The binder, a nanobody, covers a mostly helical surface of a DUF2384 domain-containing protein from Betaproteobacteria, where a nonpolar patch is bordered by charged side chains and loops.

Target sequence: MAGPLQRIATIKEGVQARRLGELSTALARPQEWLLQLLGLPRTTINRKIRNDQMLTTDQSERVLGLARLIGQVAAIVQQSGDPAGFNAAAWVSDWIEKPNPALGNRRPAEFMDTLAGQEVLAGLLAQMQTGAYA

Starting binder: QVQLVESGGGLVQPGGSLRLSCAASRSISINSATGWYRQAPGKERESVASHTNSGRTYYADSVKGRFTISRDNAKNTVYLQMNSLKPEDTAVYYCTTFNFEILETSWGQGTQVTVSS

Here is the predicted structure of the unmutated complex.
């Protein structure tokens, strides 16, 4: 599991825009879904992918915030027992789309386009204790 | 780190089938997804298929209905079944894992698939 210092180093180097295509493929979700989730501008990002350019610092932080939430869920499941067959990324990508009572029945996805929103979600996940999520 | 070793490539006639295998050094688990990319001569590397271990799959439009990604958890092995092969499928095929924590893809060394009469 990557620590905060590793995330800071990656943020300073920047995330390559082509990683968004790899990430959406790995999530088995359309790239447009990922761009909308993180509030990333489609035209700018598509240009950066074509030209093999880096995301800005702000854009990189938002992408790494999703990675943070996935890693948080993975750690919770790892601590609570046998994680065999569990896929933290798939769980997060489904969980993020479902209305949540702790968020006034808003979807966690609505919070992913800002760092402050992502911090709210990280706190919510931390409060969910050790439960099995399968 | 997961180490990936591909096998099963070779020469096959159009319309034929091949099954690629990818042995992983440990279980593909909680923070990674597996997939296959290919690179034809003079072309950019492209995603072919991806699998999360609990359900979702992705296939490139050019291979949908012909290729199937699967896994055998007992053997830590991922497969790509390639049916109805076409000359356009000729490429080096790479087994991959995507690490969700650091947003990086790990690559096998690749296996050549050649579809030719």
């Amino acid at each position: 599991m990557a620590g905060p210092l590793q995330r800071i180093a990656t943020i300073k180097e920047g995330v390559q825009a082509r990683r968004l295509g790899e990430l959406s493929t790995a999530l088995a979700r359309p790239q447009e879904w990922l761009l909308q989730l993180l509030g990333l501008p489609r035209t700018t990002i598509n240009r950066k992918i074509r030209n093999d350019q880096m995301l800005t610092t702000d854009q990189s932080e938002r992408v790494l915030g999703l990675a943070r939430l996935i890693g948080q869920v993975a750690a919770i499941v790892q601590q609570s027992g046998d994680p065999a067959g569990f896929n933290a990324a798939a769980w997060v990508s489904d969980w993020i789309e479902k209305p949540n009572p702790a968020l006034g029945n808003r979807r966690p996805a609505e919070f992913m386009d800002t760092l402050a929103g992502q911090e709210v979600l990280a706190g919510l996940l931390a409060q969910m204790q050790t439960g099995a999520y399968a | 780190q997961v180490q990936l070793v591909e096998s099963g490539g070779g020469l096959v006639q159009p319309g034929g089938s091949l099954r690629l295998s990818c042995a992983a050094s440990r279980s593909i688990s909680i923070n990674s997804a597996t997939g296959w990319y290919r690179q034809a001569p003079g072309k950019e590397r492209e995603s072919v298929a991806s699998h999360t271990n609990s359900g979702r799959t992705y296939y490139a439009d050019s291979v949908k209905g012909r290729f199937t990604i699967s896994r055998d958890n007992a053997k830590n092995t991922v497969y790509l079944q390639m049916n109805s092969l076409k000359p356009e499928d000729t490429a080096v095929y790479y087994c991959t894992t995507f690490n969700f924590e650091i947003l990086e893809t790990s690559w096998g060394q690749g296996t050549q698939v050649t579809v030719s009469s």

Numbering is sequential along each chain, not by antibody convention, and substituted positions always belong to the binder. Structures and outcomes alike are computed, with no assay behind any verdict. Each step modifies the template, the best design so far, and is compared with it.

## Step 1: Positions 54 and 103

The substitutions are S to G at position 54, which grazes the target, and L to Y at position 103, which lies against target L23, V63, L64 and A67. Predicted affinity falls. Y103 reaches target V15 and hydrogen-bonds to R19 but leaves A67. Leucine may fit this nonpolar patch better, although glycine could also loosen CDR2.

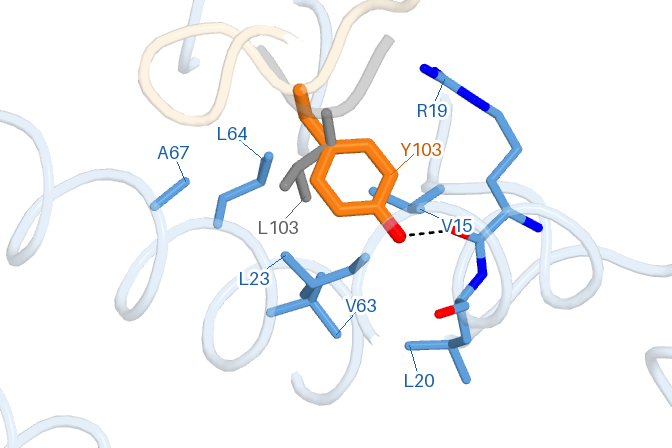
L to Y at position 103, old side chain gray and new orange, with target residues including R19, L23 and V63 in blue. Only one of the repeated predictions is pictured each time, with dashes for its possible hydrogen bonds; a bond that most other predictions lack is treated as absent in the text.

## Step 2: Positions 30, 53 and 58

This step combines I to S at position 30, N to S at 53 and Y to W at 58. I30 contacts target A74, V77 and F86, N53 skims the target's G85–N87 loop, and Y58 covers target T25 and A28. The variant is a poorer predicted binder. Both serines hydrogen-bond to that loop and W58 keeps tyrosine's partners, so lost isoleucine packing is a plausible cost.

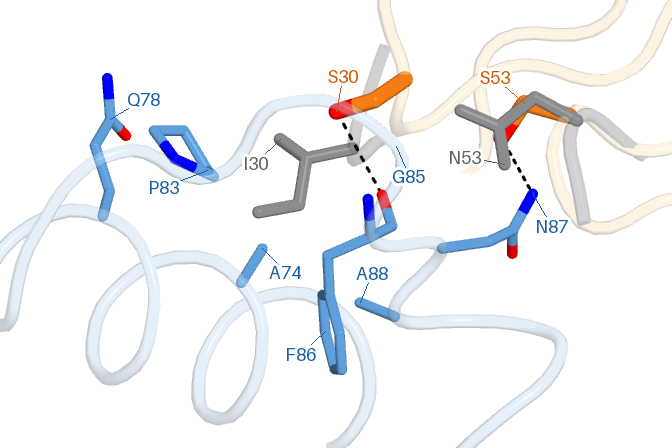
I to S at position 30 and N to S at 53, near target A74, F86 and N87.

## Step 3: Positions 31 and 100

N to L at position 31, beside target A74, accompanies F to Y at position 100, nestled among target L23, A26, L27, I70 and A89. A large predicted loss follows. The binder cannot be placed reliably, so a penalty for burying the hydroxyl is only conjecture.

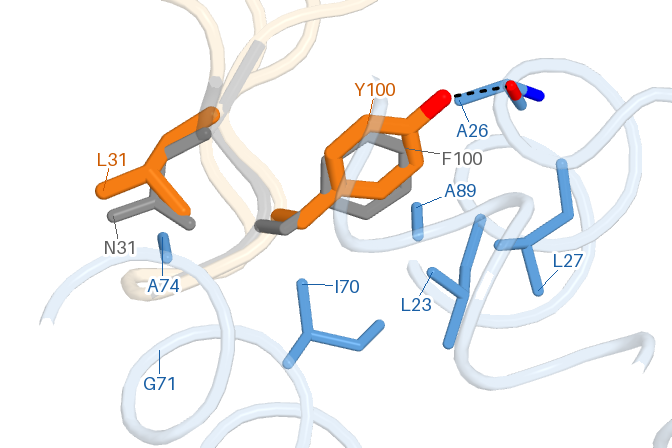
F to Y at position 100 and N to L at 31, near target L27, I70 and A74.

## Step 4: Positions 56 and 100

R to K at position 56 alters the salt-bridge partner of target D94, while F to W at position 100 enlarges the ring beside target L27 and I70. The design is predicted to bind far worse. No dependable pose emerges; tryptophan may crowd the site, or lysine may bridge less well.

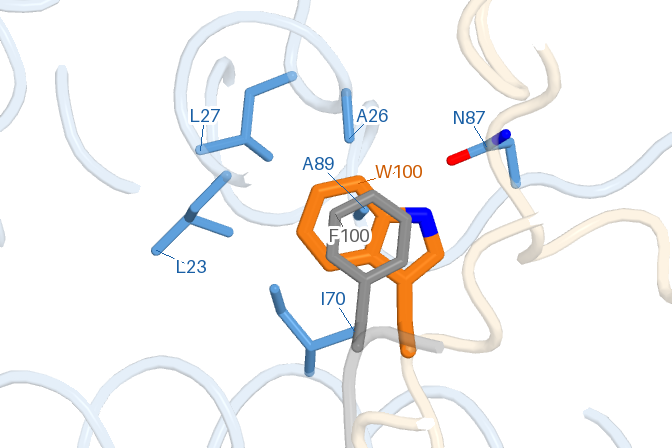
F to W at position 100, overlaid on the template's pose near target L23, L27 and I70.

## Step 5: Positions 50, 98 and 103

The substitutions are S to Q at position 50, F to L at 98 and L to F at 103. S50 hydrogen-bonds to the backbone of target T25, F98 contacts target E22, L23 and A26, and L103 meets target V63 and L64. Predicted affinity drops sharply. With the pose uncertain, disrupted packing is possible but cannot be traced to one position.

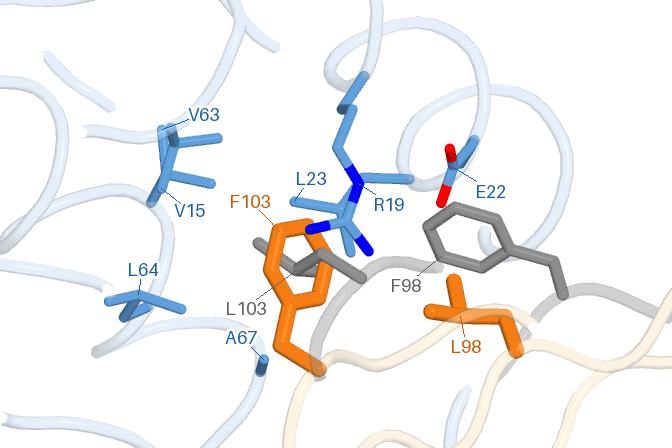
L to F at position 103 and F to L at 98, near target E22, L23 and V63.

## Step 6: Positions 50 and 56

S to Y at position 50 and R to G at 56 replace the partners of target T25 and D94, respectively. The result is a much poorer predicted binder. Its placement is unresolved, but glycine cannot form a salt bridge, and tyrosine may be too bulky.

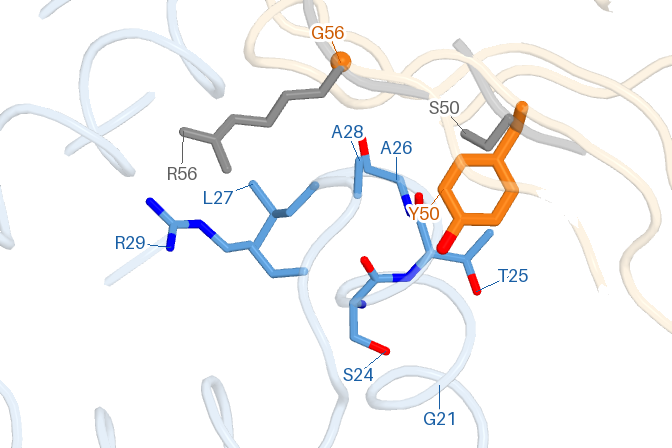
R to G at position 56 and S to Y at 50, overlaid on the template's pose near target T25 and A28.

## Step 7: Positions 50 and 98

S to Y at position 50 now joins F to L at 98, both facing the target helix carrying T25 and A26. The predicted loss is large, with no trustworthy pose. Since binder R56 is intact, its removal is not needed for such a decline.

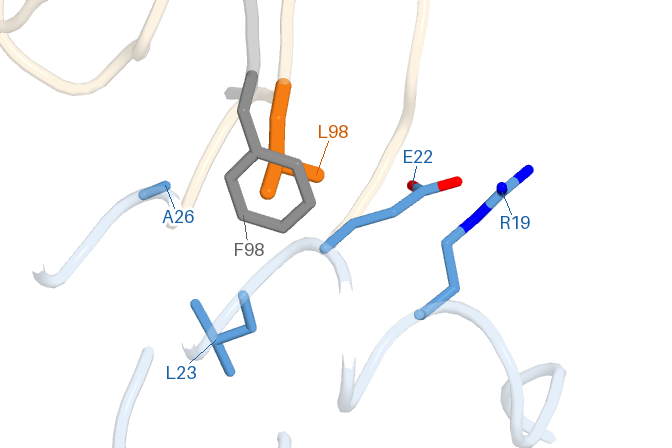
F to L at position 98, near target E22, L23 and A26.

## Step 8: Positions 50, 56 and 98

S to R at position 50, R to K at 56 and F to W at 98 change residues touching target T25, D94 and L23, respectively. Predicted affinity falls steeply, and the binding geometry is uncertain. Every larger residue tried at position 50 accompanies such a result, suggesting limited room, though none is tested alone.

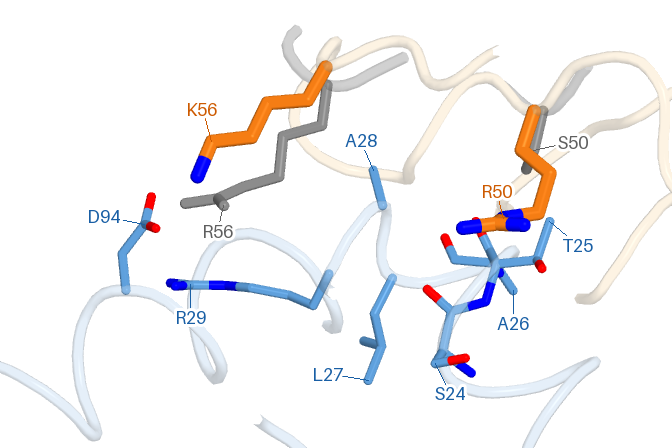
R to K at position 56 and S to R at 50, overlaid on the template's pose near target T25 and D94.

## Step 9: Positions 53 and 102

N to S at position 53 and I to R at 102 affect light contacts, with the target's G85–N87 loop and its A2 and Q6, respectively. This variant is predicted to bind worse. S53 hydrogen-bonds to target N87, but R102 finds no lasting partner, and binder E101 loses its hydrogen bonds to target M1 and A2. Arginine may unsettle this stretch of CDR3.

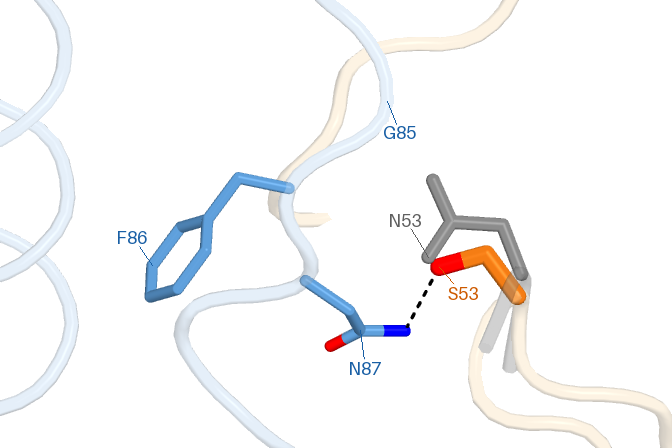
N to S at position 53, near target G85, F86 and N87.

## Step 10: Positions 52 and 105

T to L at position 52, against target N87, is paired with T to S at 105, which hydrogen-bonds to target E22. Predicted affinity rises, and this design replaces the starting binder as template. L52 additionally reaches target A90, while S105 keeps its bond. Binder I30, S32 and N53 gain hydrogen bonds to target F86 or N87, so leucine may help seat the binder against that loop.

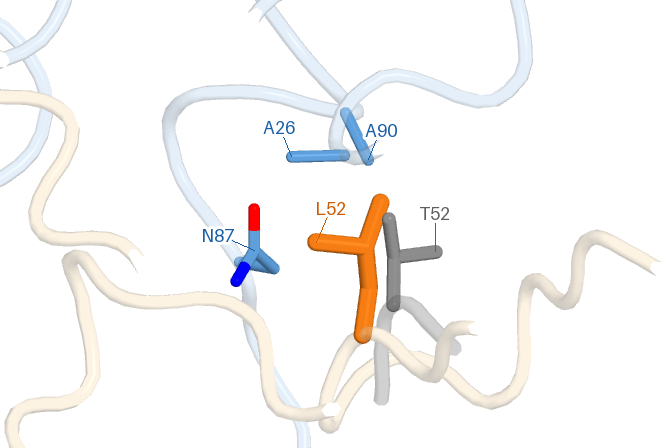
T to L at position 52, near target A26, N87 and A90.

## Step 11: Positions 53 and 57

N to S at position 53, now hydrogen-bonded to target F86 and N87, comes with T to I at 57, which brushes target A28. The pair yields a predicted gain and enters the template. Neither new side chain makes much contact, leaving no direct explanation. Binder I30 meets target Q78 and the L52 backbone bonds to target N87, perhaps reflecting a small shift in seating.

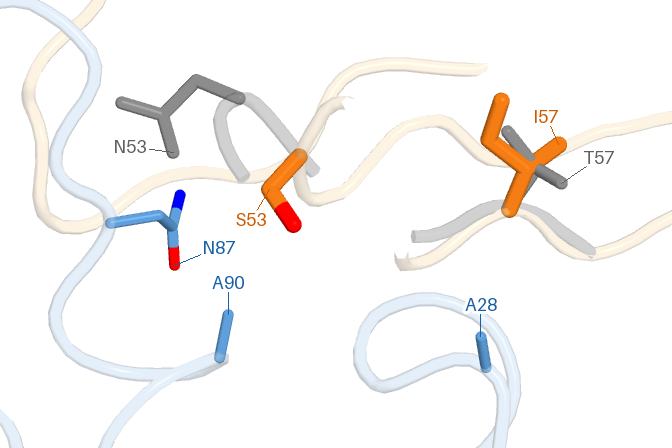
N to S at position 53 and T to I at 57, near target A28 and N87, with the previous binder overlaid on the new pose.

## Step 12: Positions 31, 54 and 101

The substitutions are N to Q at position 31, S to P at 54 and E to L at 101. N31 lightly contacts target I70, G71, A74 and A88, S54 has no stable partner, and E101 rests against target M1. The design is a better predicted binder and becomes the template. Q31 hydrogen-bonds to the backbone of target F86 and A88, L101 grazes target A67, I70 and G71, and binder S105 gains a bond to target R19. Glutamine's reach may help, as may stiffening by P54, which stays clear of the target.

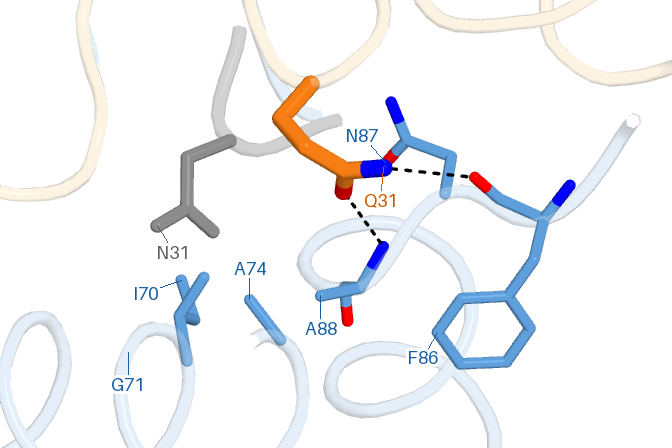
N to Q at position 31, near target F86, N87 and A88.

## Step 13: Positions 33, 98 and 100

A to I at position 33, F to M at 98 and F to T at 100 all alter residues touching target A26. Predicted affinity falls greatly. I33 keeps that contact, M98 loses it, and T100 only skims the nonpolar hollow, which probably needs a larger side chain to fill it.

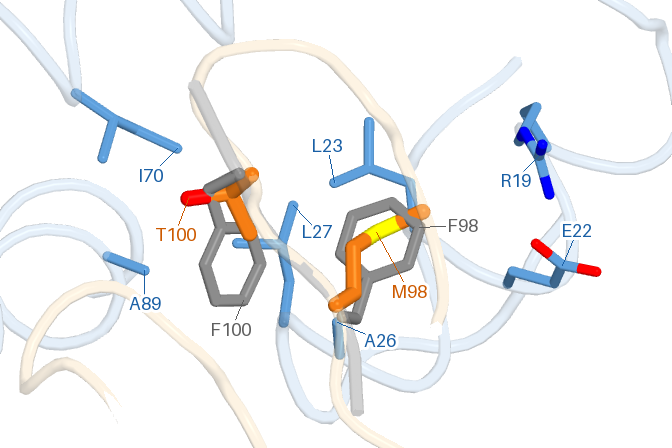
F to T at position 100 and F to M at 98, near target L23, A26 and I70.

## Step 14: Positions 30 and 105

I to F at position 30, whose backbone bonds to target N87, accompanies S to E at 105, which hydrogen-bonds to target R19 and E22. The variant is predicted to bind much worse. Without a reliable pose, repulsion from target E22 and crowding by F30 remain only possibilities.

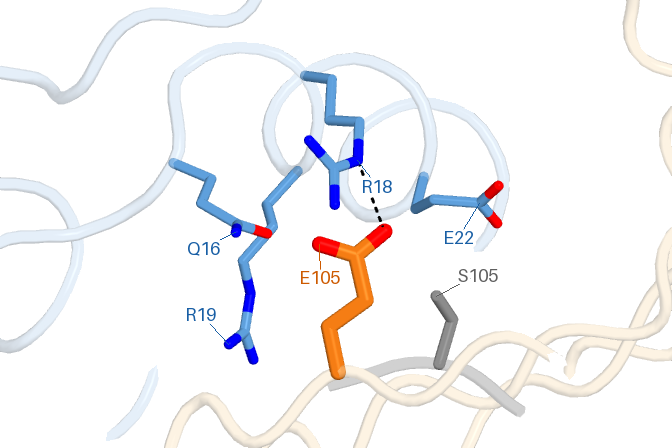
S to E at position 105, near target R19 and E22.

## Step 15: Positions 56, 98 and 100

R to H at position 56 replaces the residue bridging to target D94, while F to L at 98 and F to G at 100 remove the rings against target L23 and A26. There is a large predicted loss. H56 hydrogen-bonds to target A90 and D94, L98 trades target L23 for T25, and G100 makes scant contact. Polar bonds apparently cannot replace the salt bridge and aromatic packing.

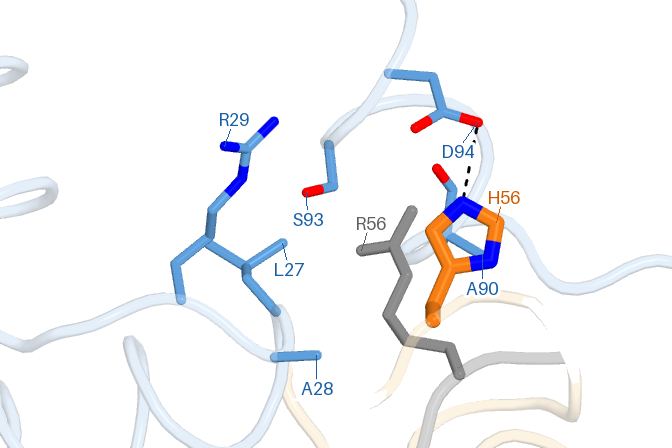
R to H at position 56, near target A28, A90 and D94.

## Step 16: Positions 100 and 104

F to Y at position 100, in the nonpolar hollow, joins E to D at 104, which brushes target R19. This is a far poorer predicted binder. Y100 retains the packing and bonds to the backbone of target A26, and D104 forms a salt bridge with target R19, so the local contacts explain little. Binder S50 does lose its bond to target T25, and, consistent with step 3, the hydroxyl may be costly to accommodate.

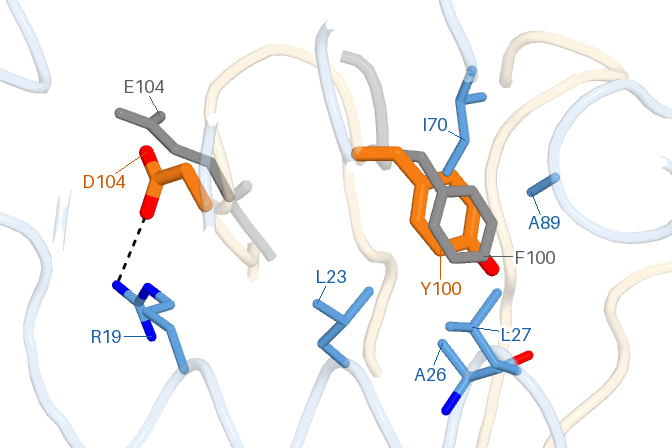
F to Y at position 100 and E to D at 104, near target R19, A26 and L27.

## What the predictions favor

The best design is that of step 12, carrying the substitutions of steps 10 to 12. It has a confidently modelled interface and is predicted to bind far better than the start.

Final binder: QVQLVESGGGLVQPGGSLRLSCAASRSISIQSATGWYRQAPGKERESVASHLSPGRIYYADSVKGRFTISRDNAKNTVYLQMNSLKPEDTAVYYCTTFNFLILESSWGQGTQVTVSS

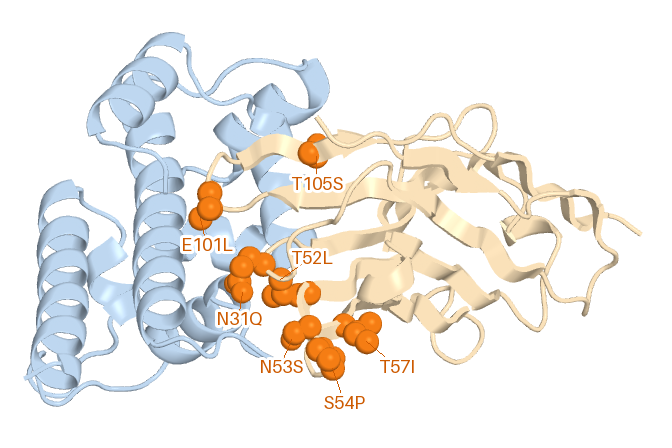
The final complex, target pale blue and binder pale orange, with side chains differing from the start as orange spheres.

Because substitutions always come in groups, individual preferences are inferences. The predictions favor a nonpolar core around target L23, with phenylalanine at binder positions 98 and 100 and leucine at 103. Around it, they favor small hydrogen-bonding residues at 50 and 105, facing target T25 and E22, and arginine at 56 for target D94. Along target F86–A90, they favor leucine at 52 for packing, glutamine at 31 for bonds to the backbone, and retention of isoleucine at 30. They disfavor bulk at 50, acidic charge at 105 and replacement of either core phenylalanine, even by another aromatic residue.